# Fitting a nanobody to the surface of YtxJ

On YtxJ, a bacillithiol system protein from Bacillaceae, a loop bearing a tryptophan and an arginine lies among helices with acidic and basic side chains. This is the surface that our 114-residue nanobody is modelled to cover. All structures and effects here come from comparing computer predictions, and none was measured.

Target sequence: MSQQKIITVEEFETIAQEQQTFLIFKASTTCNISEDAFVEYNTYMSKNESLPSYYLYVQEARPLSNHIAEKYGVRHQSPQVLYVQNGEVTWNESHWRITVDSLTKHIG

Starting nanobody: QVQLVESGGGLVQAGGSLRLSCAASGSISSRSPKGWYRQAPGKQRELVAAIYTGGSTYYADSVKGRFTLSRDNAKNTVYLQMNSLKPEDTAVYYCNVYTGDDYWGQGTQVTVSS

Structure prediction before any mutation:
């Protein structure tokens, strides 16, 4: 599995400095939509293992979640996936719209 | 080649029922998320109910317990059973399918008279 759990702003900033292209998944521990979206995210990643990918749980990583929204200027949602290319979020999606099909369409 | 065929709207008395259907055709997967939005005059389009790839459903608070969404994957069709209708439910109802791109039906009017 290529995806790694992150918790802290420091962990994230190291990633953002070292990686030009990566995927971030924000999960929530409190809703069925997030569980379904996480299954879709993991399924996509099982077929795309070369893409660096990181996930966080909003409830245990609130400062990090807020930092990501501020850094990229993208409204926080959960569940949410953010595709980062060259310091910008070029695509993001949330809730029931996080699917293998939408990830494939917009990322590859 | 992608088509969404909506049916089931109309005029009904308060307390009545309607069943909306939306058949998706073309290359749309039967597993693609499908749902219903509605838009009343002067209001923003709101999500009413959706069924996700894994089969989980969502209902807006205003319709919980009154509306039931179901899916027939063999017919690539989603249904919205609307019971105990209220005048507040009056709106144009739109079918939506999401494949990575959004597809919308033409809308069907639901009018609930007191």
């Amino acid at each position: 599995m290529s995806q790694q759990k992150i918790i802290t702003v420091e962990e994230f900033e190291t990633i953002a400095q070292e990686q030009q292209t990566f995927l971030i998944f924000k999960a929530s521990t409190t809703c069925n939509i997030s569980e379904d979206a996480f299954v879709e995210y993991n399924t996509y990643m099982s077929k795309n293992e070369s893409l660096p990918s990181y996930y966080l749980y909003v409830q245990e990583a609130r400062p990090l979640s807020n930092h990501i929204a501020e850094k990229y200027g993208v409204r926080h949602q959960s569940p949410q996936v953010l595709y980062v290319q060259n310091g910008e979020v070029t695509w993001n999606e949330s809730h029931w719209r996080i699917t293998v099909d939408s990830l494939t369409k917009h990322i590859g | 080649q992608v088509q969404l065929v909506e049916s089931g709207g109309g005029l009904v008395q308060a307390g009545g029922s309607l069943r909306l259907s939306c058949a998706a055709s073309g290359s749309i997967s039967s597993r693609s998320p499908k749902g219903w939005y509605r838009q009343a005059p002067g209001k923003q389009r709101e999500l009413v109910a959706a069924i996700y790839t894994g089969g989980s459903t969502y209902y807006a608070d205003s319709v919980k317990g009154r509306f039931t969404l179901s899916r027939d994957n063999a017919k690539n069709t989603v249904y919205l059973q609307m019971n105990s209708l209220k005048p507040e439910d009056t709106a144009v109802y739109y079918c939506n399918v999401y494949t990575g791109d959004d597809y919308w039906g033409q809308g069907t009017q639901v009018t609930v008279s007191s």

Numbering runs sequentially along each chain, without an antibody scheme. Initially, the nanobody's binding loop CDR1 meets target Trp96 and Thr99, CDR2 reaches target Ile33, Asp36, Glu40 and Trp96, and CDR3 touches target residues from Glu93 to His106. Each variant is built on the current lead, the best design so far, and compared with it.

## CDR3 and CDR1 at the target loop

Relative to the starting design, Asp102Gly seems to disfavor complex formation in the model. Binder Asp102, in CDR3, forms a salt bridge with target Arg97, and glycine has no charge to offer in its place. The variant has no reliable pose, so blaming the missing bridge is an inference.

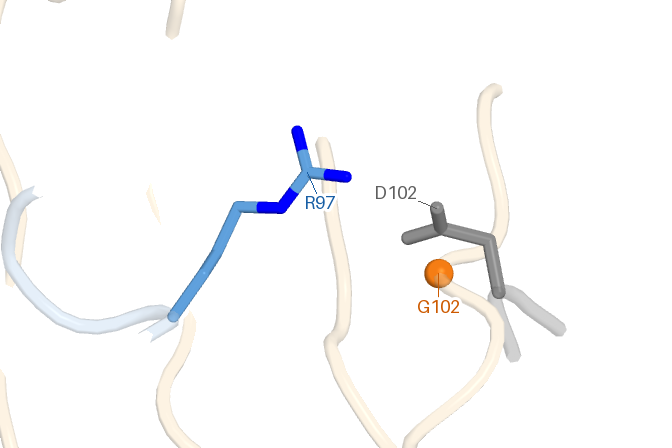
Asp102Gly beside target Arg97, with the old side chain in gray, the new residue in orange and the target in blue. Each close-up shows one of several predicted models, with close polar atoms joined by dashes; only those that persist from model to model count as bonds in the text.

In our computational screen, Pro33His is predicted to weaken binding. Binder Pro33, in CDR1, rests against target Trp96 and Thr99. Histidine is larger and more polar, which may suit that spot poorly, but the model cannot place this variant with confidence.

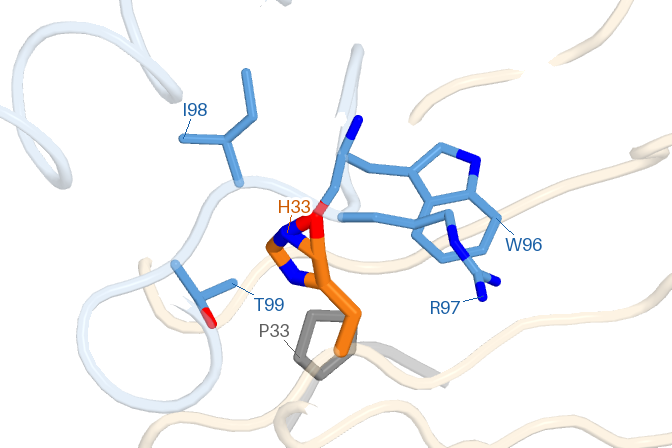
Pro33His with target Trp96, Arg97, Ile98 and Thr99.

The modelled interaction between the target and the Pro33Ile variant suffers. Again, no dependable arrangement emerges. Since a nonpolar replacement also falls short, proline's compact ring or its backbone constraint may be what matters beside target Trp96 and Thr99. The starting design remains the current lead.

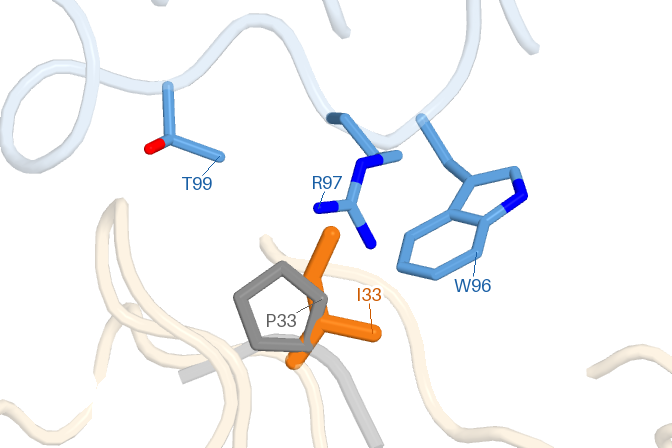
Pro33Ile with target Trp96, Arg97 and Thr99.

## CDR2 along the acidic helix

For the Gly54Arg variant, predicted affinity rises sharply. Binder Gly54 has no steady contact, whereas arginine lies against target Asp36 and Val39 and forms a salt bridge with that aspartate. A long, positive side chain plausibly complements this acidic helix.

Nearby, binder Thr53 gains a hydrogen bond to target Glu40 and contact with target Thr99, while binder Ala50 meets target Trp96. This variant becomes the current lead.

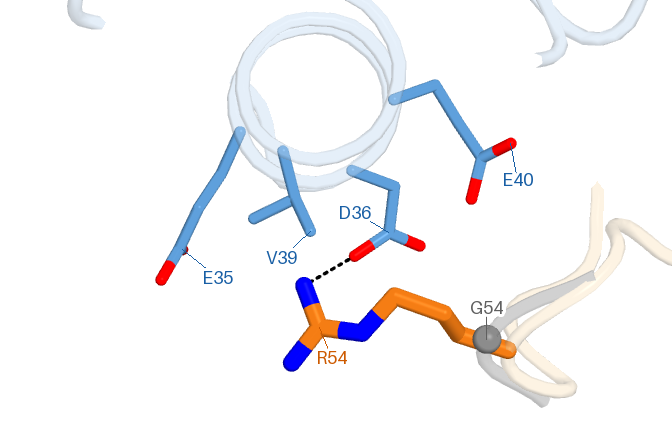
Gly54Arg with target Glu35, Asp36, Val39 and Glu40.

Engineered into the current lead, Tyr52Trp loosens predicted binding. Binder Tyr52 touches target Ile33, Asp36 and Trp96. Tryptophan keeps the two nonpolar partners but loses the aspartate, and binder Tyr37 loses contact with target Trp96. The larger ring may shift how the surfaces meet.

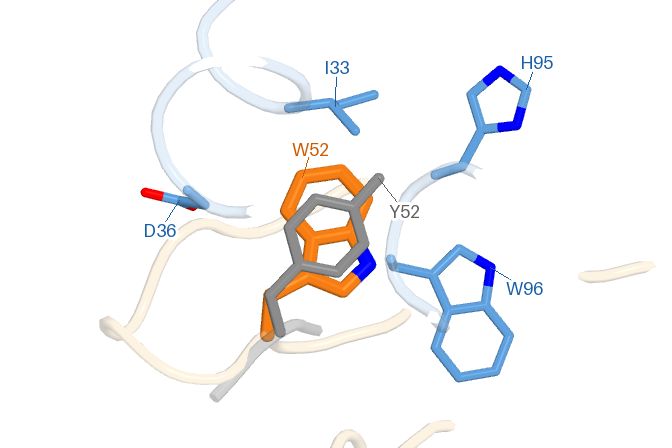
Tyr52Trp with target Ile33, Asp36, His95 and Trp96.

Arg54Pro is expected to weaken binding. Proline makes no lasting contact, giving up the salt bridge to target Asp36 and the packing against Asp36 and Val39. Binder Thr53 and Tyr98 also part from target Thr99 and Trp96, respectively. A new salt bridge between binder Arg31 and target Glu40 apparently cannot compensate.

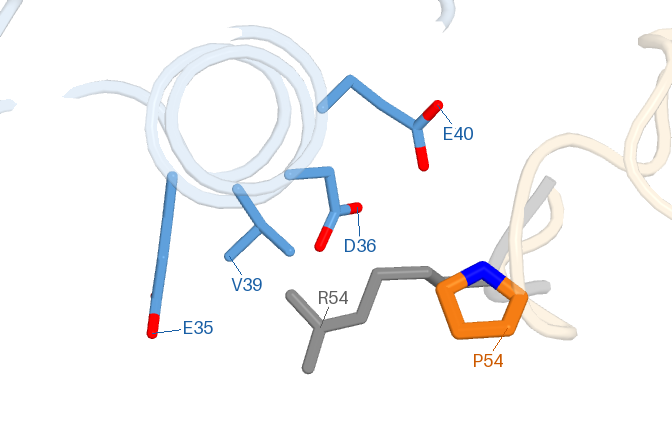
Arg54Pro with target Glu35, Asp36, Val39 and Glu40.

## CDR3 around target Arg97

Relative to the current lead, Asn96Asp seems to disfavor the modelled complex. Binder residue 96 only grazes target Trp96 and Arg97 with either side chain, and the added negative charge forms no salt bridge. The contacts do not explain the decline.

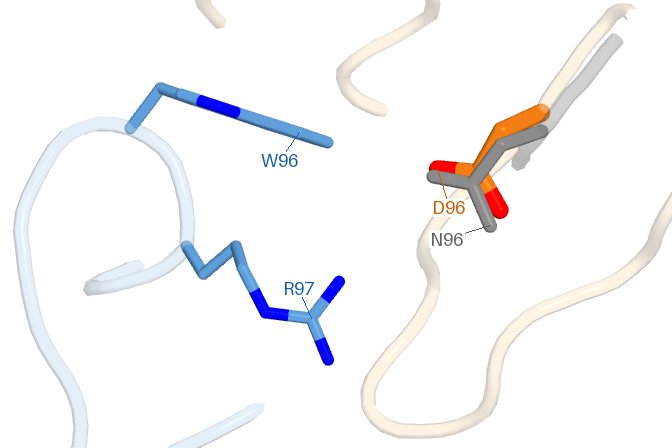
Binder Asn96Asp with target Trp96 and Arg97.

Our screen predicts that Asp102Thr greatly weakens binding. Threonine is polar but neutral, so it cannot reproduce the salt bridge to target Arg97, and the variant's placement is uncertain. Together with the glycine result, this suggests that binder position 102 needs its negative charge.

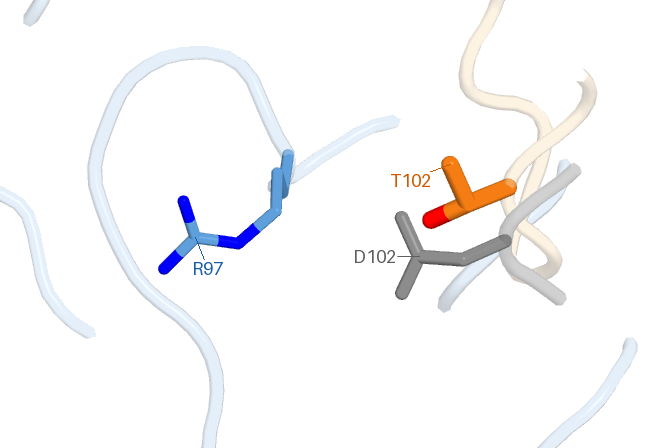
Asp102Thr beside target Arg97.

## CDR2 between helix and loop

The predicted interaction between the target and the Tyr58Ile variant benefits. Binder Tyr58 contacts target Ile33, while isoleucine reaches both Ile33 and Trp96, a nonpolar pair that may suit its branched hydrocarbon.

Elsewhere, binder Arg31 gains a salt bridge to target Glu40, although binder Arg54 loses target Val39 and binder Tyr98 loses target Trp96. Ile58 joins Arg54 in the current lead.

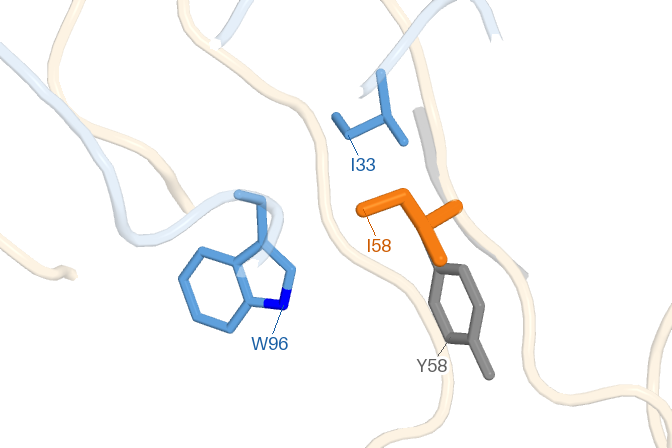
Tyr58Ile with target Ile33 and Trp96.

For the Tyr52Ser variant, computed affinity rises. In the current lead, binder Tyr52 presses against target Ile33, Asp36, Ala37, Trp96 and Ile98, and hydrogen bonds to the backbone of the last. Serine touches only target Asp36, but donates a hydrogen bond to it.

Binder Arg54 regains target Val39 and binder Tyr98 settles against target Glu93, while binder Ile58 leaves target Ile33. A well-placed hydroxyl and these adjustments may outweigh the ring's broad contact. Ser52 is carried forward.

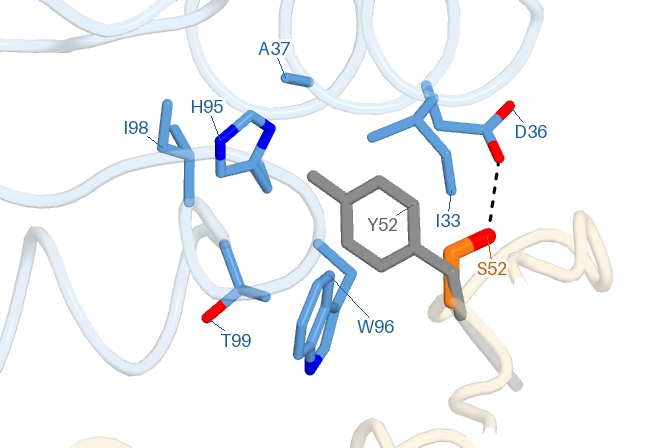
Tyr52Ser with target Ile33, Asp36, Ala37, Trp96 and Ile98 among the surrounding residues.

## CDR3 at the strand and the C-terminal helix

Introduced into the current lead, Tyr98His loosens modelled binding considerably. Binder Tyr98 hydrogen bonds to target Glu93 and nestles against Glu93, Arg97 and Ser102. Histidine retains only target Arg97, adding a hydrogen bond to its backbone, while binder Asp101 gains packing against target Lys105. The shorter side chain probably cannot span the distance to the glutamate.

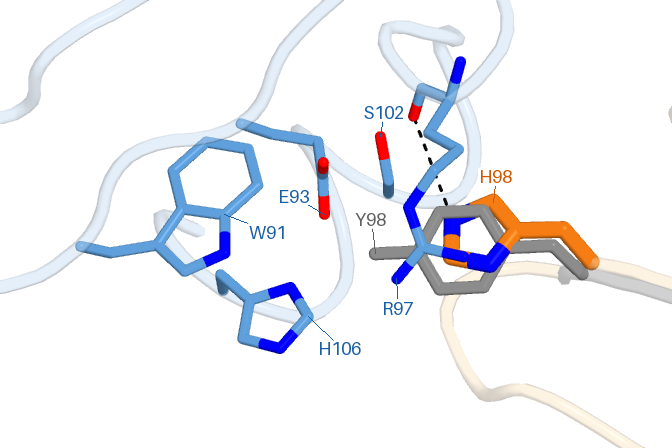
Tyr98His with target Trp91, Glu93, Arg97, Ser102 and His106.

Gly100Leu is expected to weaken binding severely. Binder Gly100 hydrogen bonds through its backbone to target His106. Leucine might crowd that close approach or restrict the loop's shape, though without a trustworthy pose neither idea can be checked.

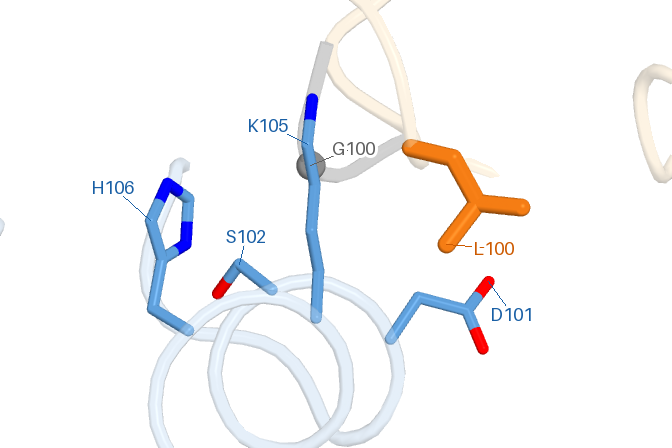
Gly100Leu with target Asp101, Ser102, Lys105 and His106.

## CDR2 around target Asp36

Compared with the current lead, Ser56Pro seems to strongly disfavor complex formation in the model. Binder Ser56 leans on target Asn32 and hydrogen bonds to target Asp36. Proline, which cannot donate a hydrogen bond, merely brushes the aspartate.

Binder Ser52 also loses its hold on target Asp36, and binder Thr53 loses its hydrogen bond to target Glu40, suggesting a disturbance across the loop.

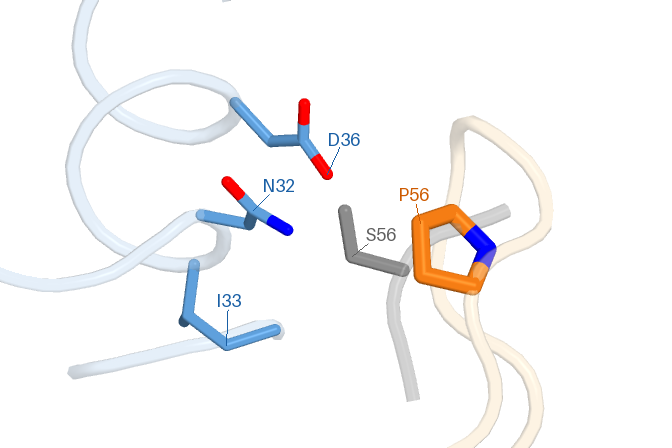
Ser56Pro with target Asn32, Ile33 and Asp36.

In our screen, Ser56Asn is predicted to leave binding about unchanged. Asparagine keeps the contact with target Asn32 and the hydrogen bond to target Asp36, so its amide apparently can stand in for the hydroxyl. It adds packing against that aspartate, which binder Ser52 loses, and binder Arg54 slips off target Val39. The current lead keeps Ser56.

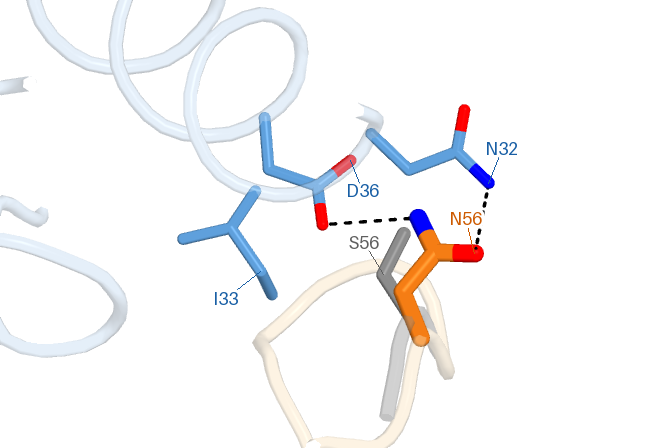
Ser56Asn with target Asn32, Ile33 and Asp36.

The computed interaction between the target and the Arg54Ser variant suffers. Serine hydrogen bonds to target Asp36 but lacks arginine's salt bridge and its packing against Asp36 and Val39. Binder Ser52 loses packing on the aspartate too. As with glycine and proline, the likely shortfall is in charge and reach.

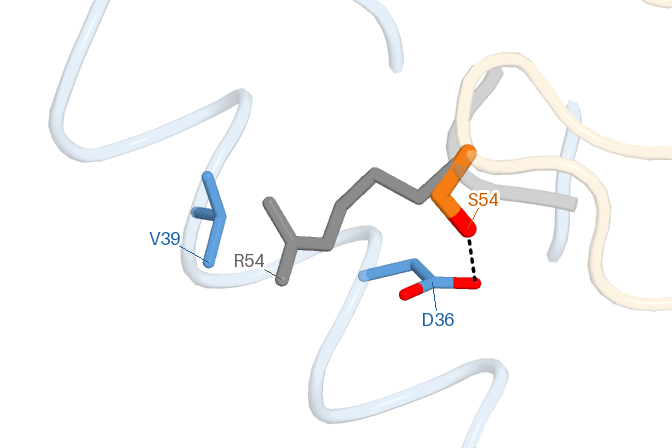
Arg54Ser with target Asp36 and Val39.

Ser52Thr is expected to weaken binding markedly. Threonine keeps the hydrogen bond to target Asp36 but trades packing on that residue for target Trp96, and binder Ile58 regains target Ile33. Branching next to the backbone may be awkward here, but the contacts do not account for so large a drop.

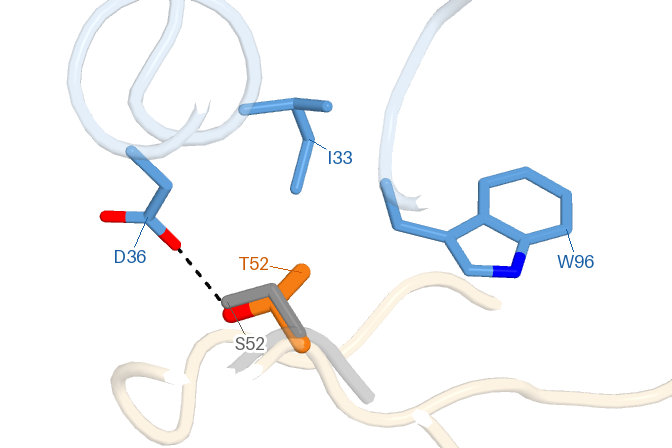
Ser52Thr with target Ile33, Asp36 and Trp96.

## The whole interface

The best design overall is Tyr52Ser + Gly54Arg + Tyr58Ile, with all three replacements in CDR2. It is predicted to bind far better than the starting nanobody, and its interface is modelled with confidence.

Final sequence: QVQLVESGGGLVQAGGSLRLSCAASGSISSRSPKGWYRQAPGKQRELVAAISTRGSTIYADSVKGRFTLSRDNAKNTVYLQMNSLKPEDTAVYYCNVYTGDDYWGQGTQVTVSS

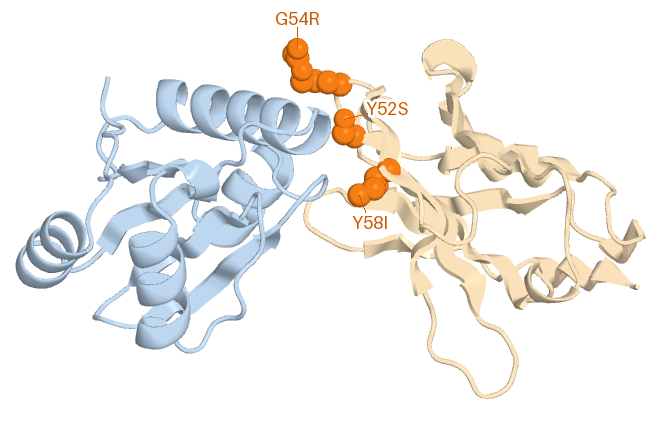
The final complex, with the target in pale blue, the binder in pale orange and the side chains that differ from the start as orange spheres.

Along the acidic helix, the predictions favor surrounding target Asp36 with polar partners: a long, positive arginine at binder position 54, serine at 52, and a hydrogen bond donor such as serine or asparagine at 56. Binder Thr53 adds a hydrogen bond to target Glu40. Against target Trp96, they favor nonpolar side chains, supplied by binder Pro33, Ala50, Ile58 and framework Leu47.

In CDR3, the favored arrangement has binder Tyr98 reaching target Glu93, binder Gly100 offering its backbone to target His106, and binder Asp102 pairing with target Arg97. Binder Asp101 also pairs with target Lys105, though no variant tests it.

The predictions argue against proline at binder position 54 or 56, a short neutral residue at 54, threonine or tryptophan at 52, and histidine or isoleucine at 33. In CDR3, they disfavor aspartate at 96, histidine at 98, leucine's bulk at 100 and loss of the negative charge at 102.